# Editing a minibinder against putative phage shock protein E

An arginine stands out at this site on putative phage shock protein E from Pseudomonadota: in the starting model it pairs with an acidic binder side chain while also touching nonpolar ones. A second arginine follows it closely in the interface, and elsewhere the target presents glutamates, so a binder faces both positive and negative patches.

Target sequence, possibly one domain of the protein: MSKLFQILFIGTTLISVTPLYAAAAQSAAGQTTQKSQSIWIDVRTLEEFNTGHLKGAVNIPHDQIAEKIRSISTDKTQQVNLYCHSGRRAESALQALKKLGYTNVVNHGSYQDLRKRFLH

Starting minibinder, 94 residues: LLNLIIKFIYFMENFSQEEIEKKLKEIEEKKHHGAKEERIEKILDYMDMFFDFEIDIKEELKNDKLSKEDREILEIMLKGIKELIKFAENLLKQ

Here is the predicted structure of the unmutated complex.
């Protein structure tokens, strides 16, 4: 008699927790299967950006990135990909973000080199 | 500091607004296919050089031990380079 009650009680507890675990697993799996991780930021001027830029990149001039990065991402572990014309402004922006505690910032260098990699 | 000032003076002699306009006019006068793209790329190259100077000047301005005179020189240089950046941005709007 008491063993059957323990099985039912354990079953009920697992049922109550199972939807929460499934929701969390589905969110993680959904995030894993979507290309939603990295942020691309063009740190050139708006006028340069308008001459041609990577599709989907956000334009934030390099001297404004410390001020504006929180409006793009407050997750300091999210990958932030930077580029400019030759790479030096992107390095300046990288250092500014590191001072703010962003831990996953990559300087990709020049737009021209990146464009060549995406165009054949 | 002195090396940066010397480099800036040499740069301003060769990359003034007048010299830039002259170079861009030479590109336009070629009248070949791709001249517009060549002009834009040249402006982008100039802007990159201007931003390199702006970064170097701003880094020097972080030095607590600058004399008043040296700080004033760097501020004048910074103003001049910011004017060149604005000039180049306006060229891209055309």
């Amino acid at each position: 008699m008491s063993k059957l009650f323990q099985i039912l009680f354990i079953g009920t507890t697992l049922i109550s927790v199972t939807p929460l675990y499934a929701a969390a697993a589905q969110s993680a799996a959904g995030q894993t299967t979507q290309k939603s991780q990295s942020i691309w930021i063009d740190v050139r001027t708006l006028e340069e950006f308008n001459t041609g830029h990577l599709k989907g990149a956000v334009n934030i001039p390099h001297d404004q990135i410390a001020e504006k990065i929180r409006s793009i991402s407050t997750d300091k572990t999210q990958q932030v990909n930077l580029y400019c014309h030759s790479g030096r402004r992107a390095e300046s922006a990288l250092q500014a973000l590191k001072k703010l505690g962003y831990t996953n910032v990559v300087n990709h260098g020049s737009y021209q080199d990146l464009r060549k990699r995406f165009l054949h | 500091l002195l090396n940066l000032i010397i480099k800036f003076i040499y740069f301003m002699e060769n990359f003034s607004q007048e010299e830039i306009e002259k170079k861009l006019k030479e590109i336009e006068e070629k009248k070949h296919h791709g001249a517009k793209e060549e002009r834009i790329e040249k402006i982008l190259d100039y802007m990159d050089m201007f931003f390199d100077f702006e970064i170097d000047i701003k880094e020097e301005l972080k030095n607590d031990k600058l004399s008043k005179e040296d700080r004033e020189i760097l501020e004048i240089m910074l103003k001049g380079i910011k004017e060149l950046i604005k000039f180049a941005e306006n060229l891209l709007k055309q």

All structures and binding outcomes here are computed, and none has been tested by experiment. The binder meets the target with helices 3 and 4. Each step edits the best design so far, called the reference, and is compared with it. Edited residues are always the binder's.

## Step 1

The edits are phenylalanine 51 to tyrosine in helix 3 and lysine 93 to histidine in helix 4. Phe51 rests against target Thr45, His62 and Arg89, and Lys93 against target Glu47. Is the variant predicted to bind more tightly or more loosely than the reference?

Result: Far more loosely, so the edits are dropped. Both new residues keep their partners, but the binder shifts and its Glu89 loses target Thr45. Giving up a positive charge beside target Glu47 may contribute.

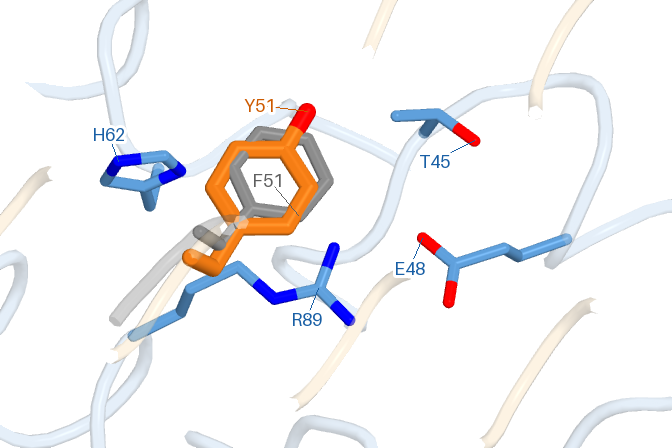
Phenylalanine 51 to tyrosine, with the old side chain gray, the new one orange, and target Thr45, Glu48, His62 and Arg89 blue. In every panel, a dashed line is a polar contact in that particular model; some don't hold up in repeat predictions, and the text doesn't count them.

## Step 2

Phenylalanine 51 to tyrosine now comes with glutamate 89 to lysine in helix 4. Phe51 touches target Thr45, His62 and Arg89, and Glu89 touches target Thr45 and Glu47. Would this variant be expected to lose grip?

Result: No, its predicted grip tightens greatly, and it becomes the reference. Both positions keep their partners, though binder Leu92 loses target Thr51. Replacing a negative charge with a positive one beside target Glu47 plausibly helps. Tyrosine appears in both this step and the last, so its own contribution is unclear.

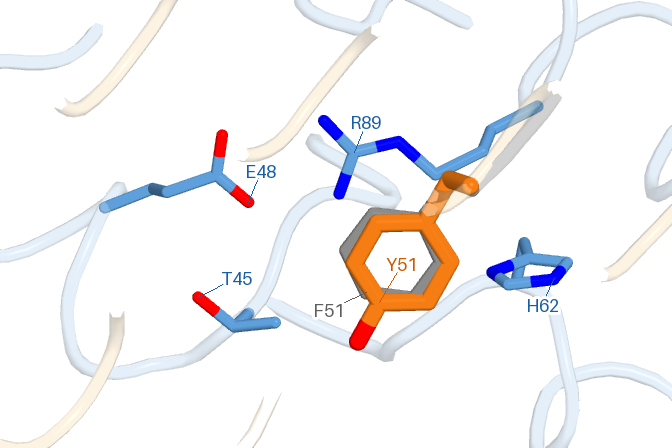
Phenylalanine 51 to tyrosine, among target Thr45, Glu48, His62 and Arg89.

## Step 3

Helix 3 receives aspartate 48 to tyrosine and aspartate 52 to tryptophan. Asp48 touches target His85, hydrogen-bonds to target Ser86 and forms a salt bridge with target Arg89, while Asp52 bridges to target Arg88. Does this make a weaker predicted binder?

Result: Yes, a far weaker one, and the reference stays. The variant cannot be placed reliably on the target. Bulky neutral rings probably crowd the site while removing the charges that complement its arginines.

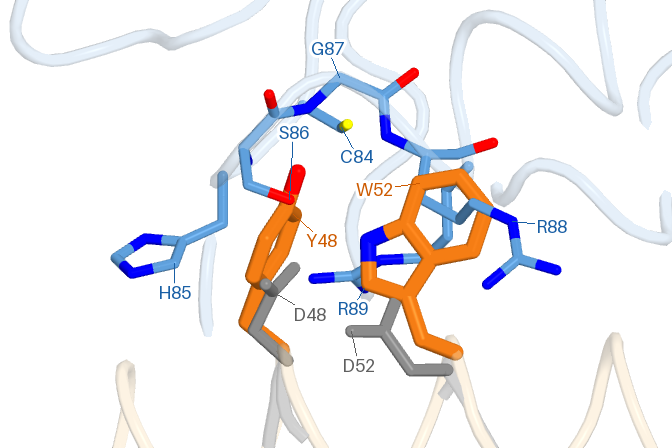
Aspartate 48 to tyrosine and aspartate 52 to tryptophan, overlaid on the reference pose near target His85, Ser86, Arg88 and Arg89.

## Step 4

The edits are phenylalanine 11 to leucine in helix 1 and glutamate 26 to lysine in helix 2. Neither old residue consistently reaches the target. How does predicted binding shift, if at all?

Result: It shifts upward, and both edits are carried forward. The new residues make no lasting target contact either, so the interface does not explain the gain. An effect on the binder's own fold is possible.

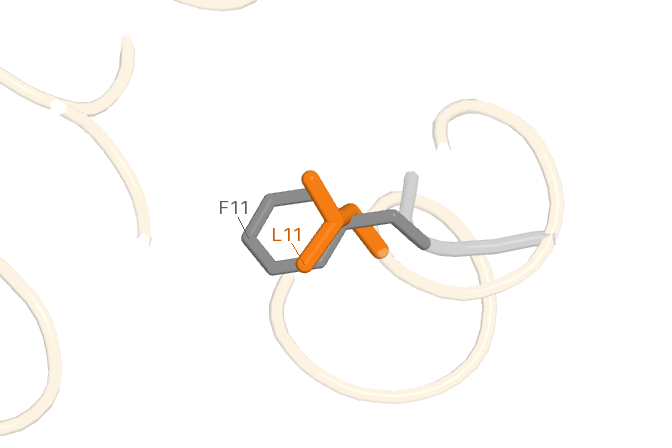
Phenylalanine 11 to leucine, with no target residue near enough to draw.

## Step 5

This step pairs isoleucine 40 to asparagine in helix 3 with lysine 93 to leucine. Ile40 leans on target Thr51, and Lys93 on target Glu47. Relative to the reference, is the variant modelled as tighter or looser?

Result: Much looser, and it is set aside. No dependable binding arrangement emerges. Asparagine may weaken a nonpolar contact, while leucine, like histidine in step 1, gives up a positive charge near an acidic patch.

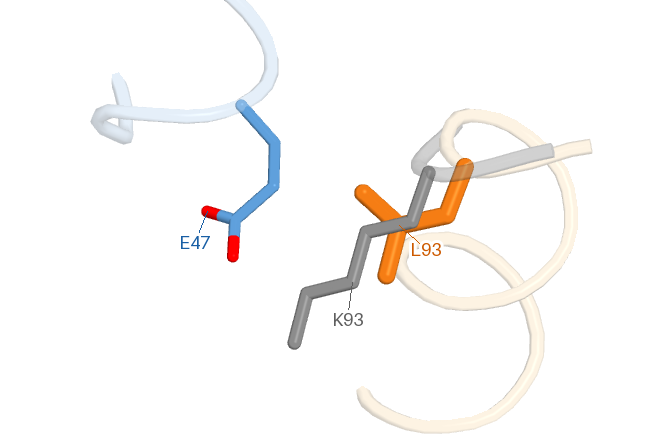
Lysine 93 to leucine, beside target Glu47.

## Step 6

The edits are tyrosine 51 to threonine and, in helix 4, leucine 92 to lysine. Tyr51 lies against target Thr45, His62 and Arg89, and Leu92 against target Glu47 and Glu48. Is predicted binding impaired?

Result: Yes, severely, so the reference stands. The binder's position becomes uncertain. Threonine is probably too short to cover the surface that the ring does, and any attraction between lysine and the target's glutamates fails to rescue the pair.

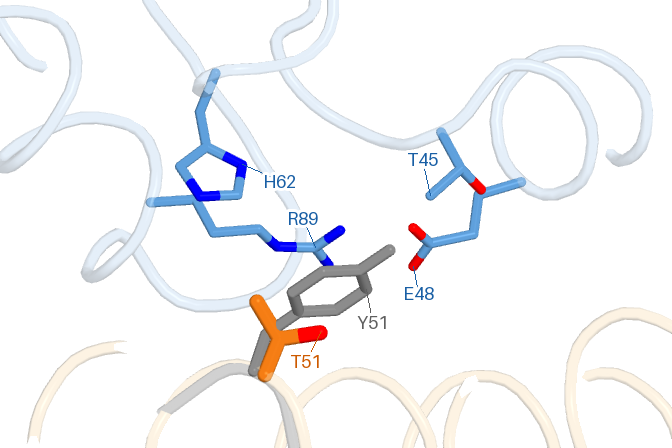
Tyrosine 51 to threonine, overlaid on the reference pose near target Thr45, Glu48, His62 and Arg89.

## Step 7

Helix 3 takes leucine 44 to glycine and aspartate 48 to glutamate. Leu44 touches target Glu48, while binder Asp48 engages target His85, Ser86 and Arg89. Is the variant expected to bind more tightly or more loosely?

Result: Far more loosely, and neither edit is kept. Gly44 only grazes target Glu48 and His85. The new glutamate retains all of aspartate's neighbours and the salt bridge, but loses the hydrogen bond to target Ser86. Its extra length may spoil that geometry, and glycine may cost both packing and helix stability.

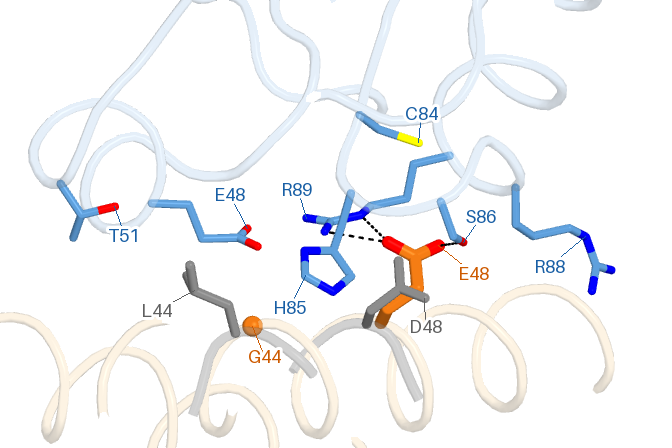
Aspartate 48 to glutamate and leucine 44 to glycine, near target Glu48, His85, Ser86 and Arg89.

## Step 8

The edits are asparagine 3 to histidine in helix 1, leucine 44 to methionine, and alanine 88 to leucine in helix 4. Of the old residues, only Leu44 steadily touches the target, at its Glu48. Would the variant lose grip in the model?

Result: No, its predicted grip tightens, and it becomes the reference. Met44 still meets target Glu48, His3 and Leu88 make no regular target contact, and binder Met47 now also reaches target Thr45. Flexible methionine may let the helix settle more closely, though no edit can be credited alone.

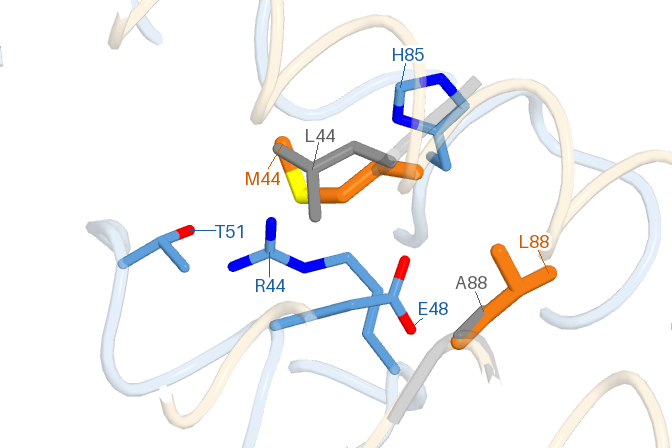
Leucine 44 to methionine and alanine 88 to leucine, with target Arg44, Glu48, Thr51 and His85.

## Step 9

Aspartate 48 to glutamate is combined with tyrosine 51 to glutamate. Both old residues meet target Arg89, Asp48 through a salt bridge and Tyr51 through close packing. Is the variant a weaker predicted binder?

Result: Yes, much weaker, and it is discarded. It has no well-defined placement. Extra negative charge near the arginine apparently cannot make up for losing an aromatic ring and lengthening the acid at position 48.

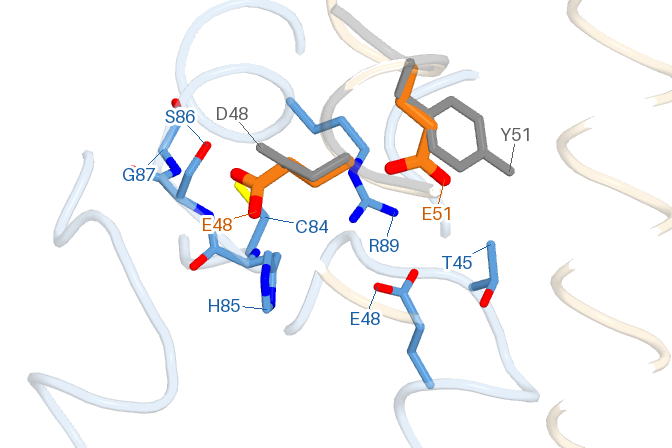
Aspartate 48 and tyrosine 51 each to glutamate, overlaid on the reference pose near target Thr45, His85, Ser86 and Arg89.

## Step 10

Helix 3 receives glutamate 41 to tyrosine, methionine 47 to lysine and tyrosine 51 to histidine. Glu41 hydrogen-bonds to target Gln112, Met47 touches target Thr45 and Glu48, and Tyr51 covers target Thr45, His62 and Arg89. Which way, if any, does computed binding shift?

Result: Sharply downward, leaving the reference unchanged. The modelled complex is too uncertain to give contacts. A charge at 47 and a smaller, more polar ring at 51 may erode the packing, while the hydrogen bond from 41 may also be lost.

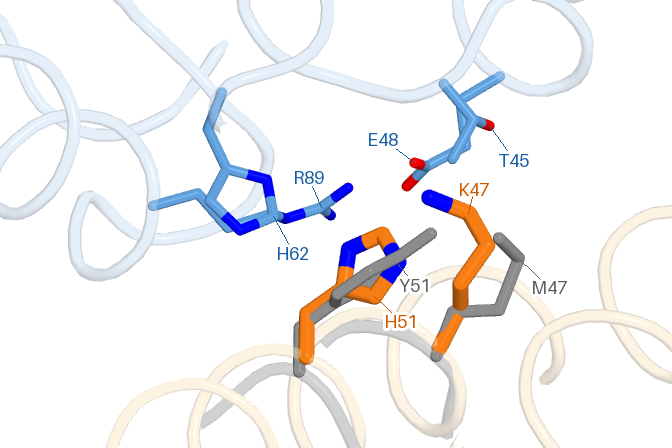
Tyrosine 51 to histidine and methionine 47 to lysine, overlaid on the reference pose near target Thr45, Glu48, His62 and Arg89.

## Step 11

The edits are methionine 47 to asparagine and aspartate 48 to asparagine. Met47 sits against target Thr45 and Glu48, and Asp48 engages target His85, Ser86 and Arg89. Is the variant predicted to be tighter or looser than the reference?

Result: Far looser, so it is not kept. No trustworthy fit appears. Asparagine has nearly the shape of aspartate but lacks its charge, which suggests the salt bridge matters, although losing methionine's nonpolar reach could also be responsible.

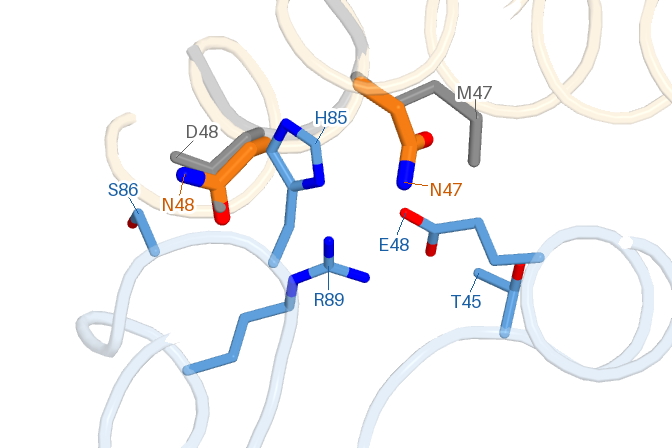
Aspartate 48 and methionine 47 each to asparagine, overlaid on the reference pose near target Thr45, Glu48, His85, Ser86 and Arg89.

## Step 12

Helix 3 takes aspartate 48 to threonine, aspartate 52 to leucine and lysine 58 to leucine. Asp48 pairs with target Arg89 and Asp52 with target Arg88, while Lys58 has no regular target partner. Is modelled binding impaired?

Result: Yes, heavily, and the reference remains. The binder finds no settled position. As in step 3, both aspartates become neutral, but here without large rings, which points toward lost charge pairing as a shared cause.

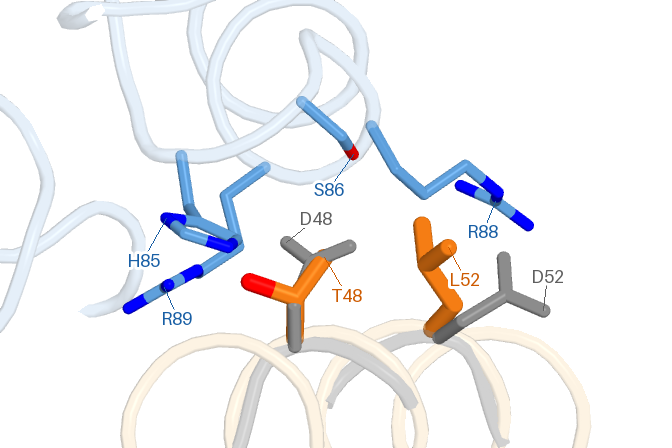
Aspartate 48 to threonine and aspartate 52 to leucine, overlaid on the reference pose near target His85, Ser86, Arg88 and Arg89.

## Step 13

Farther along helix 3 come aspartate 56 to alanine and lysine 62 to asparagine. Asp56 forms a salt bridge with target Arg88, and Lys62 lies near the like charge of target Lys99. Is the variant predicted to bind more tightly or more loosely?

Result: More loosely, so both edits are dropped. Neither new residue stays in contact with the target. The lost salt bridge seems to outweigh any relief from repulsion between the lysines.

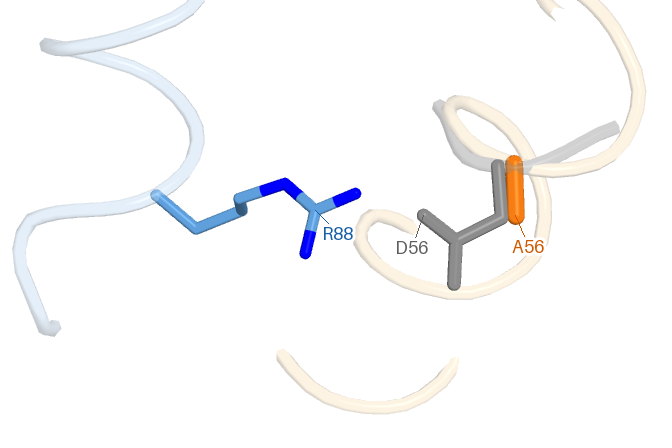
Aspartate 56 to alanine, beside target Arg88.

## Step 14

The edits are tyrosine 51 to tryptophan and lysine 62 to leucine. Tyr51 nestles among target Thr45, His62 and Arg89, and Lys62 is close to target Lys99. Would the variant be expected to lose grip?

Result: Yes, its predicted grip loosens greatly, and the reference holds. Its placement is unreliable. Tryptophan may be too large for the space at 51, though a cost from replacing Lys62 cannot be excluded.

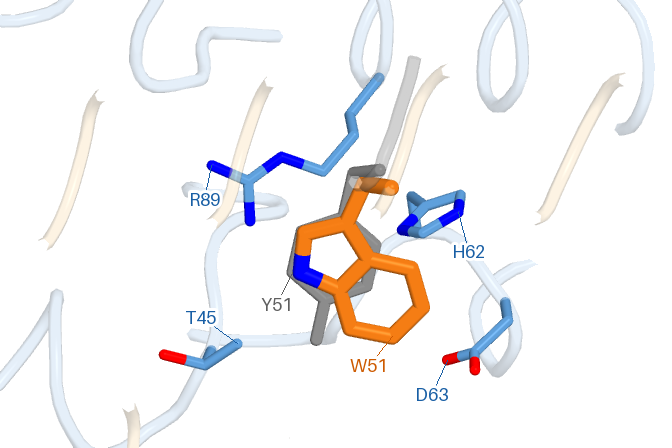
Tyrosine 51 to tryptophan, among target Thr45, His62, Asp63 and Arg89.

## Step 15

Methionine 47 to leucine accompanies tyrosine 51 to glutamate. Met47 touches target Thr45 and Glu48, and Tyr51 touches target Thr45, His62 and Arg89. Does the pair weaken predicted binding?

Result: Yes, by a wide margin, and it is rejected. The model offers no clear docking arrangement. Leucine keeps position 47 nonpolar, so exchanging the ring for an acid is the likelier cause, in line with step 9.

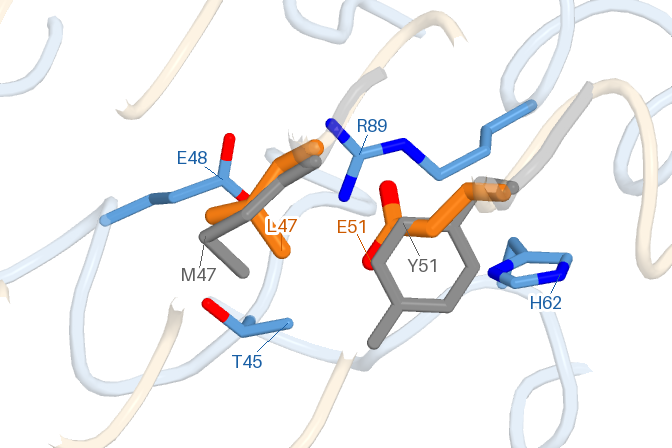
Tyrosine 51 to glutamate and methionine 47 to leucine, overlaid on the reference pose near target Thr45, Glu48, His62 and Arg89.

## Step 16

The edits are aspartate 48 to alanine and aspartate 56 to alanine. Asp48 engages target His85, Ser86 and Arg89, while Asp56 pairs with target Arg88. How does predicted binding shift, if at all?

Result: Steeply downward, so the reference stays. Ala48 touches only target His85, without the hydrogen bond or salt bridge. Ala56 has no lasting partner, and binder Met47 loses target Thr45. The drop exceeds that of step 13, which also has Ala56, suggesting a substantial role for Asp48.

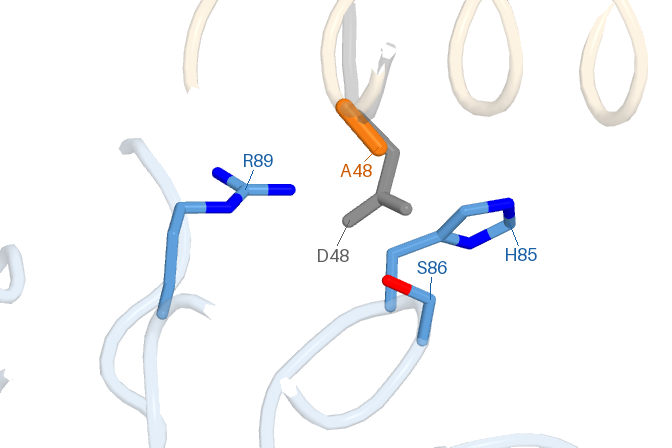
Aspartate 48 to alanine, near target His85, Ser86 and Arg89.

## Step 17

Isoleucine 55 to glycine in helix 3 comes with leucine 92 to serine. Ile55 lies against target Arg88 and Arg89, and Leu92 against target Glu47 and Glu48. Is the variant modelled as a tighter or a looser binder?

Result: Much looser, and it is set aside. No convincing complex emerges. Charged target residues also have carbon stems that nonpolar side chains can cover, and these smaller replacements probably leave them exposed. Glycine may also weaken the helix.

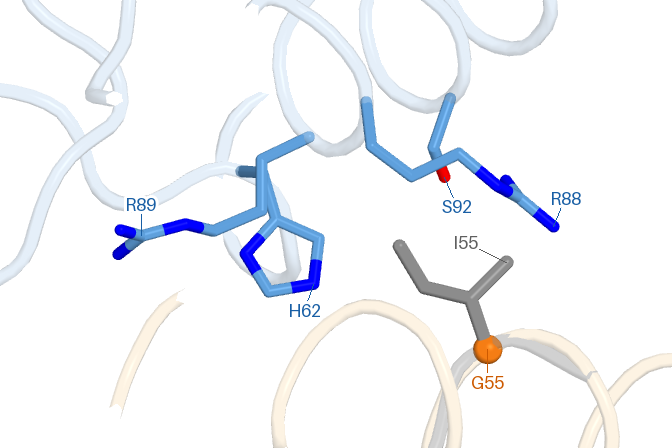
Isoleucine 55 to glycine, overlaid on the reference pose near target His62, Arg88, Arg89 and Ser92.

## Step 18

The edits are methionine 44 to isoleucine, aspartate 64 to glutamate in a loop, and lysine 79 to glutamate in helix 4. Met44 touches target Glu48, and the others have no consistent target contact. Is predicted binding impaired?

Result: No, it is roughly preserved, and the reference is retained. Ile44 meets target Glu48, Thr51 and His85, but binder Glu41 loses its hydrogen bond to target Gln112 and binder Met47 loses target Thr45. The gains and losses may cancel.

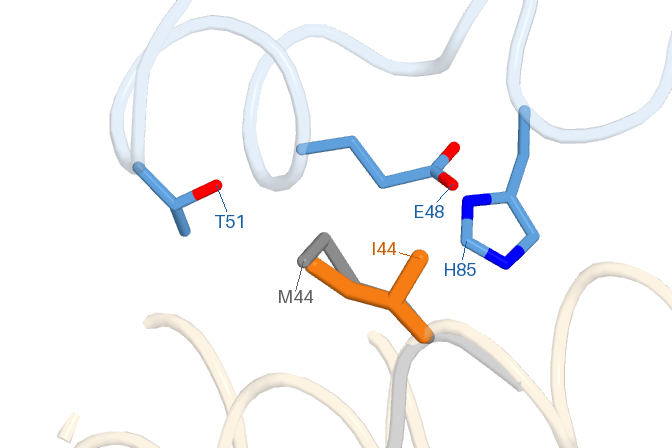
Methionine 44 to isoleucine, with the old binder overlaid on the new pose near target Glu48, Thr51 and His85.

## Step 19

The edits are aspartate 45 to serine in helix 3, aspartate 56 to tryptophan and lysine 93 to tyrosine. Asp45 hydrogen-bonds to target His85, Asp56 bridges to target Arg88, and Lys93 touches target Glu47. Is the variant expected to bind more tightly or more loosely?

Result: Far more loosely, and the edits are dropped. Where the binder sits becomes doubtful. Each edit removes an interface charge, so poorer electrostatic matching is a likely cause.

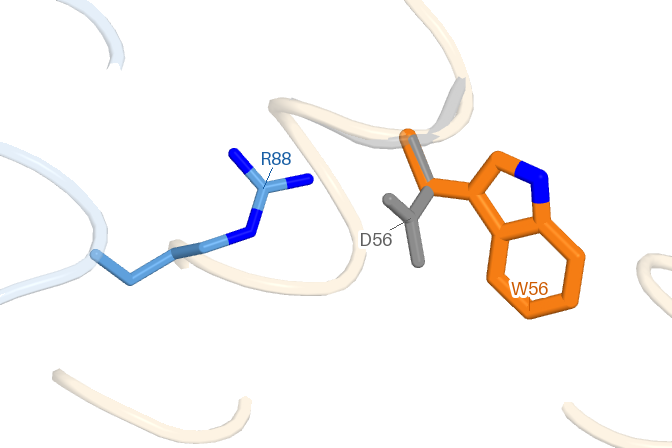
Aspartate 56 to tryptophan, overlaid on the reference pose beside target Arg88.

## The resulting design

The best design is the one from step 8, predicted to bind far better than the start. It carries His3, Leu11, Lys26, Met44, Tyr51, Leu88 and Lys89, and its interface is modelled with confidence.

Final sequence: LLHLIIKFIYLMENFSQEEIEKKLKKIEEKKHHGAKEERIEKIMDYMDMFYDFEIDIKEELKNDKLSKEDREILEIMLKGIKELIKFLKNLLKQ

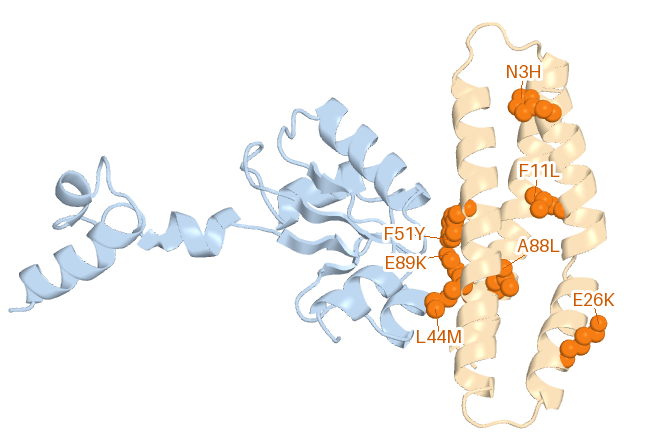
The final complex, with the target pale blue, the binder pale orange, and side chains that differ from the start as orange spheres.

## What this target wants from a binder

The predictions favor a helix 3 that presents acids to the target's arginines. Binder Asp48 appears central, reaching target His85, Ser86 and Arg89, while Asp52 and Asp56 pair with target Arg88. Binder Glu41 and Asp45 add hydrogen bonds to target Gln112 and His85.

Among these charges, the models favor nonpolar packing: a tyrosine-sized ring at binder position 51, supported by Ile40, Met47, Ile55 and Leu92. Position 44 appears to accept methionine, leucine or isoleucine. On helix 4, lysines at 89 and 93 suit the region around target Glu47.

The predictions disfavor variants that neutralize the aspartates, lengthen Asp48, put a small, acidic or oversized side chain at 51, replace Lys93, or bring glycine into helix 3. Because every step combines edits, these preferences are inferences, best supported at the repeatedly varied positions 48 and 51.